Researcher: The target is uroporphyrinogen-III C-methyltransferase from Actinomycetes: MRVVDVGKTAGHHPVPQERINEILVEEASRGHAVVRLKGGDPYVLGRGGEEREACEAHGIPVEVVPGVTSAVAVPAAAGIPVTHRGVARGFTVVTGHDEIPQLPTGGDHTLVLLMGVAALGRTAAQLVAHGRDAACPVAVVERGFRPDQRTTVGTLSTIAARAAEVGVAAPAVIVVGDVVRLSPAWESAEPPVSRR

The starting design is an 85-residue minibinder: RPRFRARLDDGVIIYDDVDDDDVDIFARALRREFEAAAEAGDDEEDPVDALLAIRARADDPDDEEAARAGRLLLALGIMVMKRPR

Computed backbone of the complex, before any changes:
């Protein structure tokens, strides 16, 4: 059984998606059983639908064994539901800065950012420029499901400075929206509100 | 429904966004399932059945490598491209 890495090559040149599709079709057409492994769920930003279409167009049947996407699982590990009745009715998973102009802007719509933390300041600024409130809550969850998991909270206006102060590093998932206030880390970071 | 059956030597794992060590553990577990079938006189196995057998061992108290391989299947997206007819 052979093992082929299509994610990275020396020199920062991952195999293009079109070439991945060709490899899958070529291997299956030669009579090989092809096991395609992807991080997370193949149908959640994993491009499994495109790969399935390419294979099926060549008469190659595809069977899927789904995984749990980090876009939902990592926020959950930090106590952050991506939706919550009365707080957020939907969520969007975002992988590129070019998506930002089209995103819902209300705090009652959760954004889950699967973009690098190095660009966090640029990302936050762009979200505000395209209509999100600068005070919109943000959580950065480092190393989800690991013993050293850490959650850093702030707002779109403060999170980049907070992340730099704390030393936030990849891998991390970023959550933007009112649901962030449900995190234990948010409660620890705010002064208690007096009860009346 | 007809099952897709394959030989170990006719298999390939194609991956991205997965740690190389995790892929190696998974590849060894998949190889072990095919080799076990061959020892029982069946040199073909449905790769999906092998994957499910690996996942069923996610809580194996006596074989940590098998248990780790089973747990990895909960976190990995897997597609099996079958031989065209």
């Amino acid at each position: 059984m052979r093992v082929v890495d299509v994610g990275k090559t020396a020199g920062h040149h991952p195999v293009p998606q079109e070439r991945i599709n060709e490899i899958l079709v070529e291997e299956a057409s030669r009579g090989h059983a092809v096991v395609r492994l992807k991080g997370g769920d193949p149908y959640v930003l994993g491009r499994g639908g495109e790969e399935r279409e390419a294979c099926e167009a060549h008469g190659i049947p595809v069977e899927v064994v789904p995984g749990v996407t980090s876009a939902v699982a990592v926020p959950a590990a930090a106590g952050i539901p991506v939706t919550h009745r009365g707080v957020a009715r939907g969520f969007t998973v975002v992988t590129g800065h070019d998506e930002i102009p089209q995103l819902p802007t209300g705090g009652d719509h959760t954004l889950v950012l699967l973009m690098g933390v190095a660009a966090l300041g640029r990302t936050a600024a762009q979200l505000v420029a395209h209509g999100r409130d600068a005070a919109c809550p943000v959580a950065v969850v480092e190393r989800g499901f690991r013993p050293d998991q850490r959650t850093t909270v702030g707002t779109l206006s403060t999170i980049a400075a907070r992340a730099a102060e704390v030393g936030v590093a990849a891998p991390a998932v970023i959550v933007v929206g009112d649901v962030v206030r449900l995190s234990p880390a948010w409660e620890s970071a705010e002064p208690p509100v007096s009860r009346r | 429904r007809p099952r897709f059956r394959a030989r170990l030597d006719d298999g390939v794992i194609i991956y991205d966004d997965v740690d190389d060590d995790d892929v190696d553990i998974f590849a060894r577990a998949l190889r072990r399932e095919f080799e076990a079938a061959a020892e029982a006189g069946d040199d073909e196995e449905d790769p999906v059945d092998a994957l499910l057998a690996i996942r069923a061992r996610a809580d194996d108290p006596d074989d940590e490598e098998a248990a780790r391989a089973g747990r990895l299947l909960l976190a990995l997206g897997i597609m099996v491209m079958k031989r065209p007819r």

Where does it sit?

Modeller: Two binder strands pair with the target's own. The first, residues 11 to 15, runs between target segments R2 to V6 and A33 to L37. The second, residues 77 to 81, runs between target V34 to G40 and E63 to V65. Binder helices pack alongside. Every structure and binding effect here is a computer prediction, with nothing measured.

Researcher: What does the binder mutation L8Q do?

Modeller: L8, in a loop, rests against target M1. The swap is predicted to be harmless. Glutamine trades that packing for a backbone hydrogen bond with M1, suggesting that leucine is dispensable here. The starting design remains the baseline, the best so far, against which a mutant is judged.

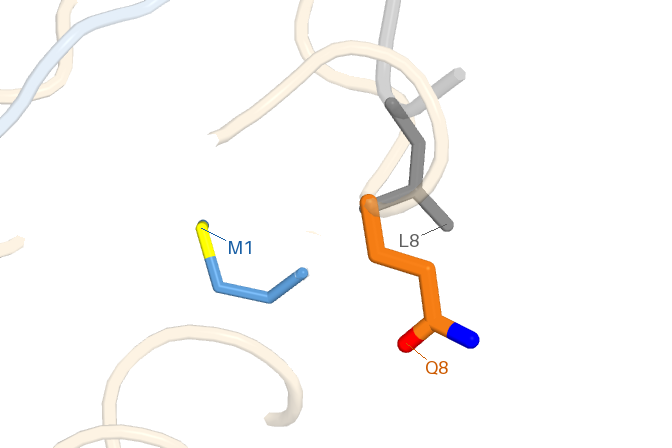
L8Q beside target M1, with the old side chain gray, the new one orange and target residues blue. In every panel, a dashed line is a polar contact in that particular model; only those that persist from model to model count as bonds in the text.

Researcher: And I14W with P84Y?

Modeller: I14, on the first strand, touches target V6, L24, V34 and R36, while P84 in the tail meets target A28, S29 and I60. This mutant underperforms in silico. Tryptophan keeps the strand pairing but leaves target V34 and R36 for V4, I23 and E27, and tyrosine finds no lasting partner. Either ring may be too bulky for its place.

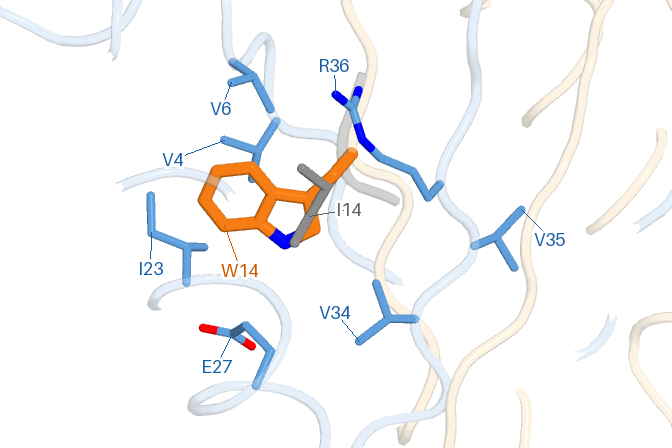
I14W among target V4, V6, I23, E27, V34 and R36.

Researcher: What about F4A with I13E?

Modeller: Loop residue F4 touches target A33, and I13, on the first strand, lies against target M1, V3 and L37. The mutant is predicted to bind more weakly. Alanine loses the A33 contact, while glutamate keeps isoleucine's neighbours. A charge among those nonpolar side chains is probably costly, though this pair cannot separate the two effects.

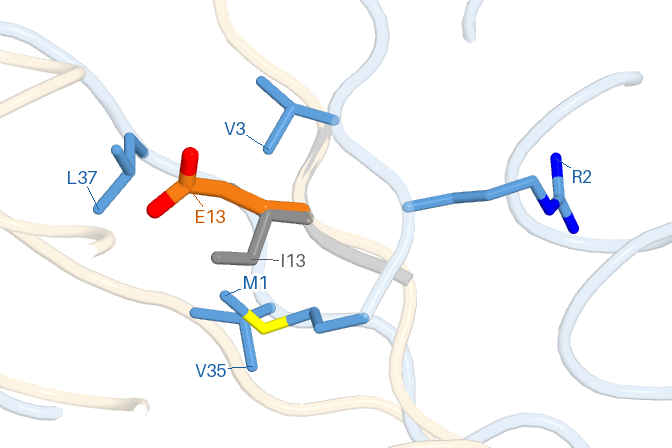
I13E with target M1, V3, V35 and L37.

Researcher: How do A75H and I78V fare?

Modeller: A75, ending the third helix, makes a backbone hydrogen bond with target G40. I78, on the second strand, pairs with target V65 and touches L37. Together the mutations are predicted to be helpful, and both enter the baseline. The backbone bonds persist, and histidine reaches target F145. Valine gives up target L37, which binder L76 now contacts. The added ring contact or the repacking could be responsible.

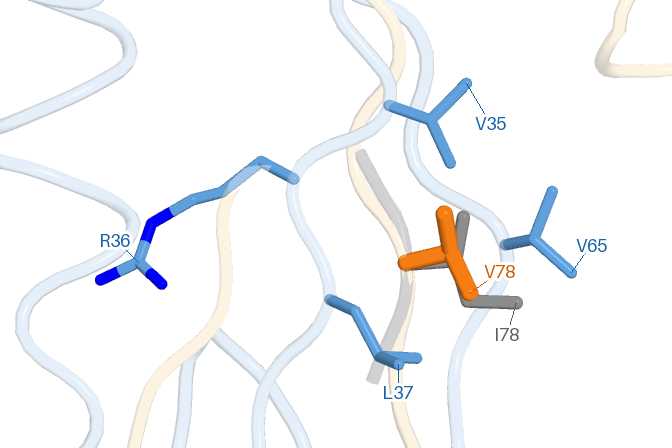
I78V near target V35, R36, L37 and V65.

Researcher: What happens with D10N?

Modeller: D10, just before the first strand, bonds through its backbone to target A33. The mutant is less likely to bind, by the model. Asparagine keeps that bond and adds one to the backbone of target G31, so the contacts don't explain the decline.

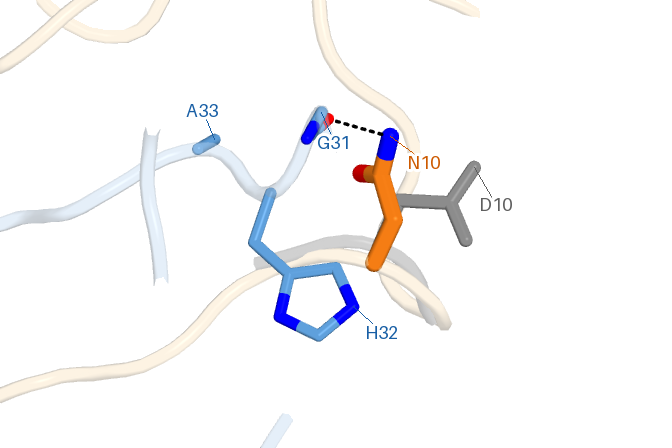
D10N beside target G31, H32 and A33.

Researcher: And R31K with K82M?

Modeller: R31, in the first helix, only grazes target M1, and tail residue K82 lies against target G31 and A33 in this baseline. Predicted binding is about the same, so neither is kept. K31 has no stable contact, and M82 retains target A33. Neither original side chain seems essential.

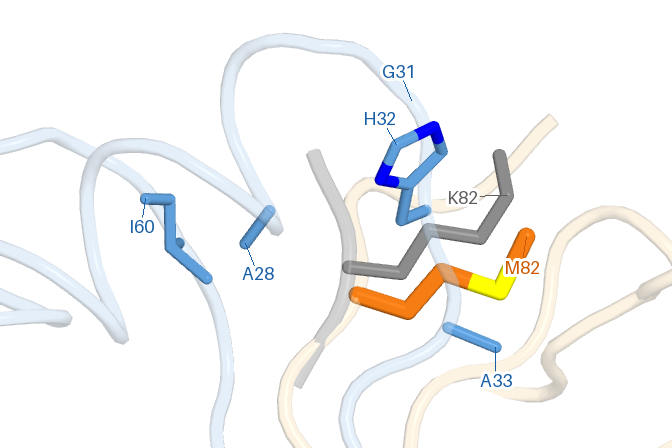
K82M with target A28, G31, H32, A33 and I60.

Researcher: What does I13E do alone?

Modeller: Here I13 sits among target M1, V3 and V35, with backbone bonds to R2 and V4. The mutation is predicted to be harmful. Glutamate preserves the pairing but loses target V35. The likely cost is taking a carboxylate out of water and into a hydrophobic patch without a compensating charge.

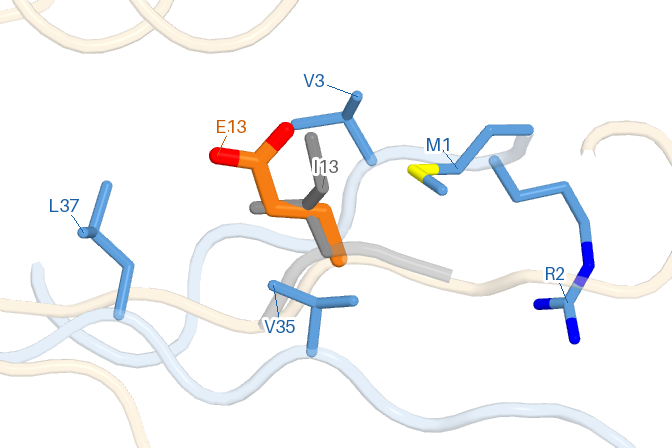
I13E among target M1, R2, V3, V35 and L37.

Researcher: And I13E together with Y15G?

Modeller: Along the strand from I13 and its nonpolar patch, Y15 covers target V3, V4, D5 and L37 and pairs with V4 and V6. This mutant is predicted to bind far more weakly. The binder shifts: E13 and G15 merely brush target M115 and P171, respectively, and backbone bonds to target R2 and A33 disappear. Glycine offers no side chain and favors strands poorly, so it plausibly unseats a strand already burdened by glutamate.

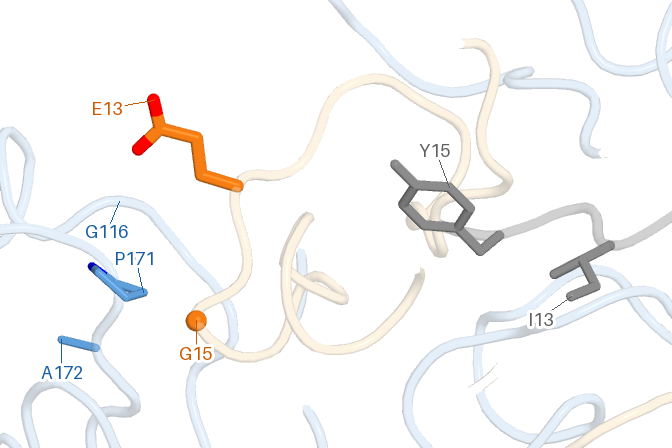
Y15G and I13E, with the old binder laid onto the new pose, near target G116, P171 and A172.

Researcher: What about H75I with V80P?

Modeller: H75 touches target F145 and bonds to the G40 backbone, while V80, on the second strand, pairs with target E63. In silico, the combination underperforms. Both positions retain a backbone bond, and proline also packs against target E63, but isoleucine misses F145. That loss may matter, as may proline's rigid ring and missing amide hydrogen within a strand.

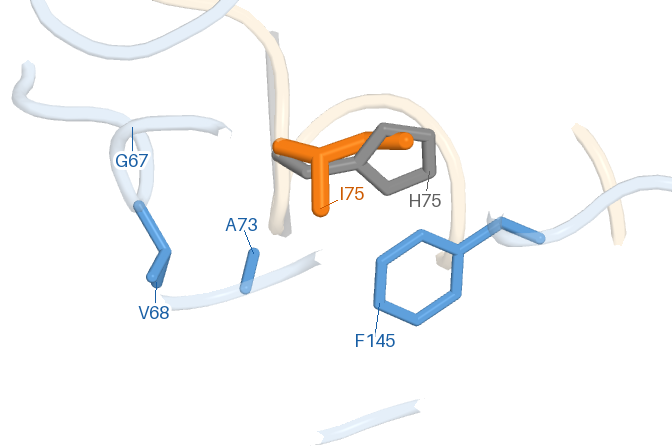
H75I with target G67, V68, A73 and F145.

Researcher: How about V12F with G77M?

Modeller: V12, on the first strand, contacts target R2, E27 and V34. G77 opens the second strand with backbone bonds to target K38 and G40. By the model, this mutant is much less likely to bind. Phenylalanine keeps valine's contacts and adds target V4, whereas methionine loses both bonds and lies against target P42 and P66. Crowding at position 77 is the likelier cause, though it isn't isolated.

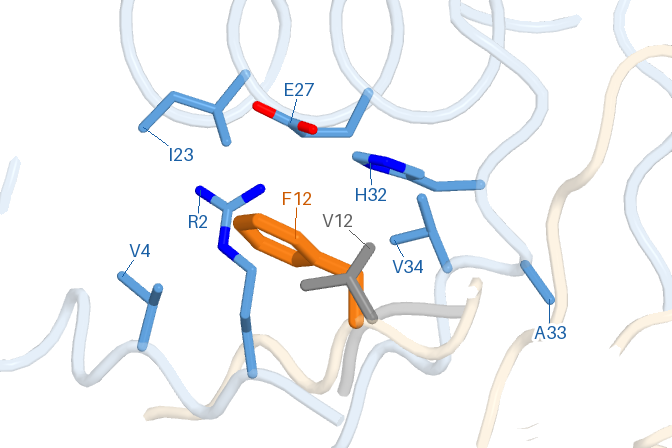
V12F among target R2, V4, E27 and V34.

Researcher: What does M81F do?

Modeller: M81, ending the second strand, occupies a pocket lined by target L24, V34, R36, C55 and V62. The change is predicted to be harmless, leaving the baseline as it is. Phenylalanine holds those contacts and also reaches target E51, so the pocket appears to accept either large hydrophobic side chain.

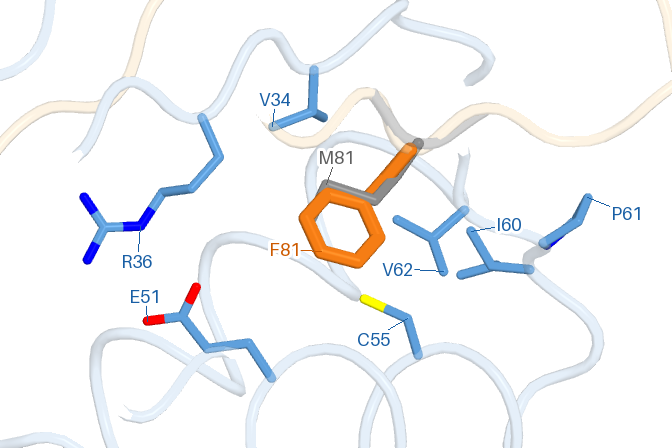
M81F with target V34, R36, E51, C55 and V62.

Researcher: And F26W?

Modeller: F26 reaches from the first helix to target V35 and L37. Weaker binding is predicted for this mutant. Tryptophan touches the same pair, but binder L30 loses its contact with target V35. Perhaps the larger ring disturbs how the helix settles.

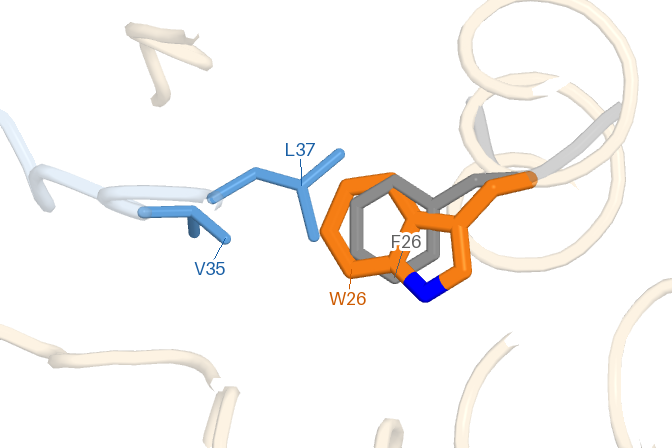
F26W beside target V35 and L37.

Researcher: What about I13F?

Modeller: This replaces the isoleucine lying against target M1, V3 and V35, and it underperforms in silico. Phenylalanine keeps those neighbours, yet binder L30 parts from target M1 and V35, and binder I14 loses a hydrogen bond to target R36. Taken with glutamate, this suggests that the position needs isoleucine's compact shape as well as its nonpolar character.

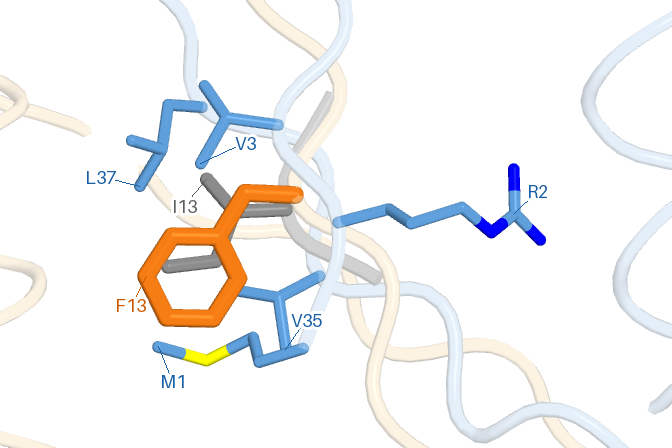
I13F among target M1, V3, V35 and L37.

Researcher: How does D17P fare?

Modeller: D17, in the loop after the first strand, makes only glancing contact with target G39. Proline there is predicted to be harmful. It has no steady partner, and neighbouring binder V18 comes away from target K38. A restricted backbone may keep the loop from following the target's surface.

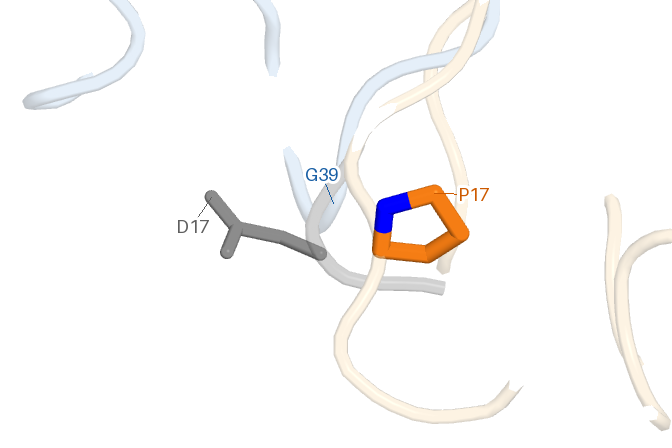
D17P near target G39.

Researcher: And G11V with Y15K?

Modeller: They lie at opposite ends of the first strand. G11 pairs with target R2, and Y15 spreads over target V3, V4, D5 and L37. The mutant is predicted to bind more tightly and becomes the baseline. With the backbone pairing intact, valine adds packing against target M1, and lysine exchanges tyrosine's broad contact for a salt bridge with target D5. That charge may be welcome because binder D20 also lies near D5. Either mutation could carry the gain.

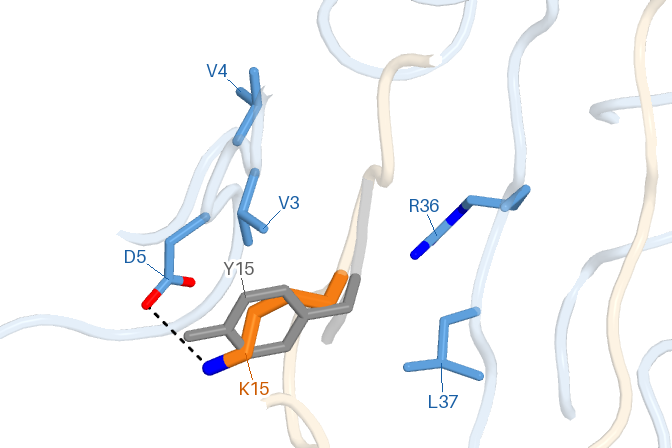
Y15K with target V3, V4, D5 and L37.

Researcher: What happens with G77Q and M79A?

Modeller: G77 bonds to the backbone of target K38 and G40. M79, in the middle of the second strand, reaches target R36, K38, P42, G48, R52 and V62. The model makes this mutant less likely to bind. Glutamine keeps the K38 bond and adds others to target G39 and D41, but both it and binder H75 lose target G40. Alanine retains only its backbone bond with target R36. The emptied methionine pocket and disturbed G40 pairing could each outweigh the additions.

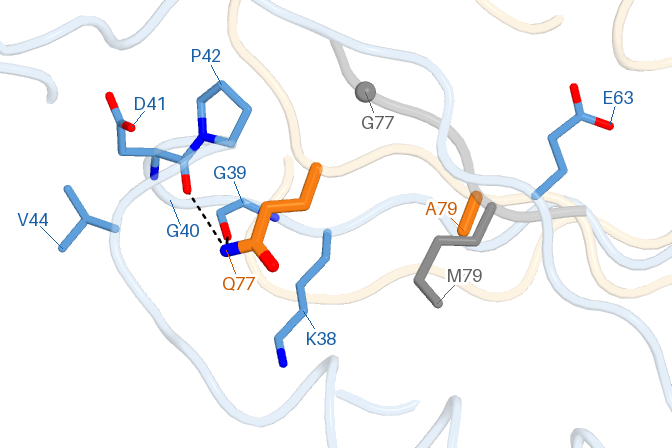
G77Q and M79A beside target K38, G39, G40, D41 and P42.

Researcher: What about L51V?

Modeller: L51, in the second helix, leans on target V65. The mutant outperforms in silico and is carried forward. Valine still touches V65, and binder M79 gains target V64. A shorter side chain might let the region settle more closely, but the contacts change too little to say.

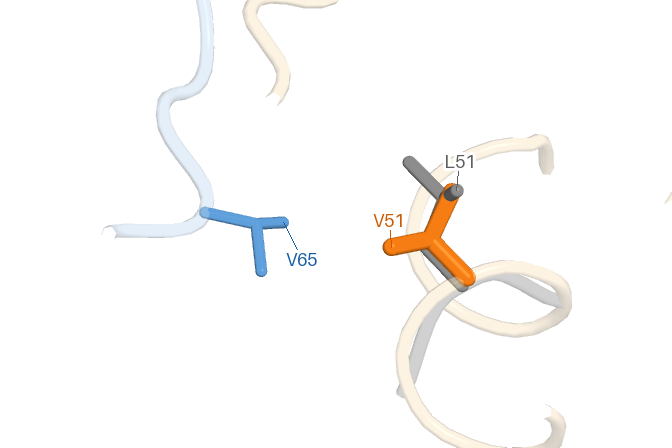
L51V beside target V65.

Researcher: Which design ranks highest overall?

Modeller: The one combining G11V, Y15K, L51V, A75H and I78V. It is predicted to bind far more tightly than the start, with a confidently modelled interface.

Its sequence is: RPRFRARLDDVVIIKDDVDDDDVDIFARALRREFEAAAEAGDDEEDPVDAVLAIRARADDPDDEEAARAGRLLLHLGVMVMKRPR

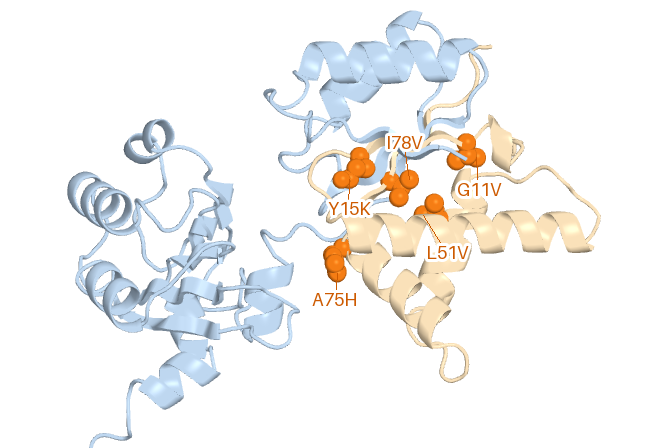
The whole final complex, with the target pale blue, the binder pale orange and side chains that differ from the start as orange spheres.

Researcher: So what does this target want from a binder?

Modeller: The predictions favor two strands with intact backbone pairing and hydrophobic side chains sized to their sites. On the binder's first strand, that means isoleucine at 13 and probably 14, flanked by the combination of valine at 11, against target M1, and lysine at 15, facing target D5. On the second, they favor glycine at 77, a long nonpolar side chain such as methionine at 79, and methionine or phenylalanine at 81. Histidine at 75 with valine at 78, phenylalanine at 26 and valine at 51 support these strands, while binder positions 8, 31 and 82 look more tolerant.

They disfavor glutamate or phenylalanine at 13, tryptophan at 26, proline at 17 and asparagine at 10. Paired mutations add less certain warnings against large rings at 14 or 84, glycine at 15, bulk at 77, alanine at 79 and proline at 80. Extra contacts alone do not ensure better predicted binding, so check that a new side chain leaves the strand pairing and its neighbours' packing in place.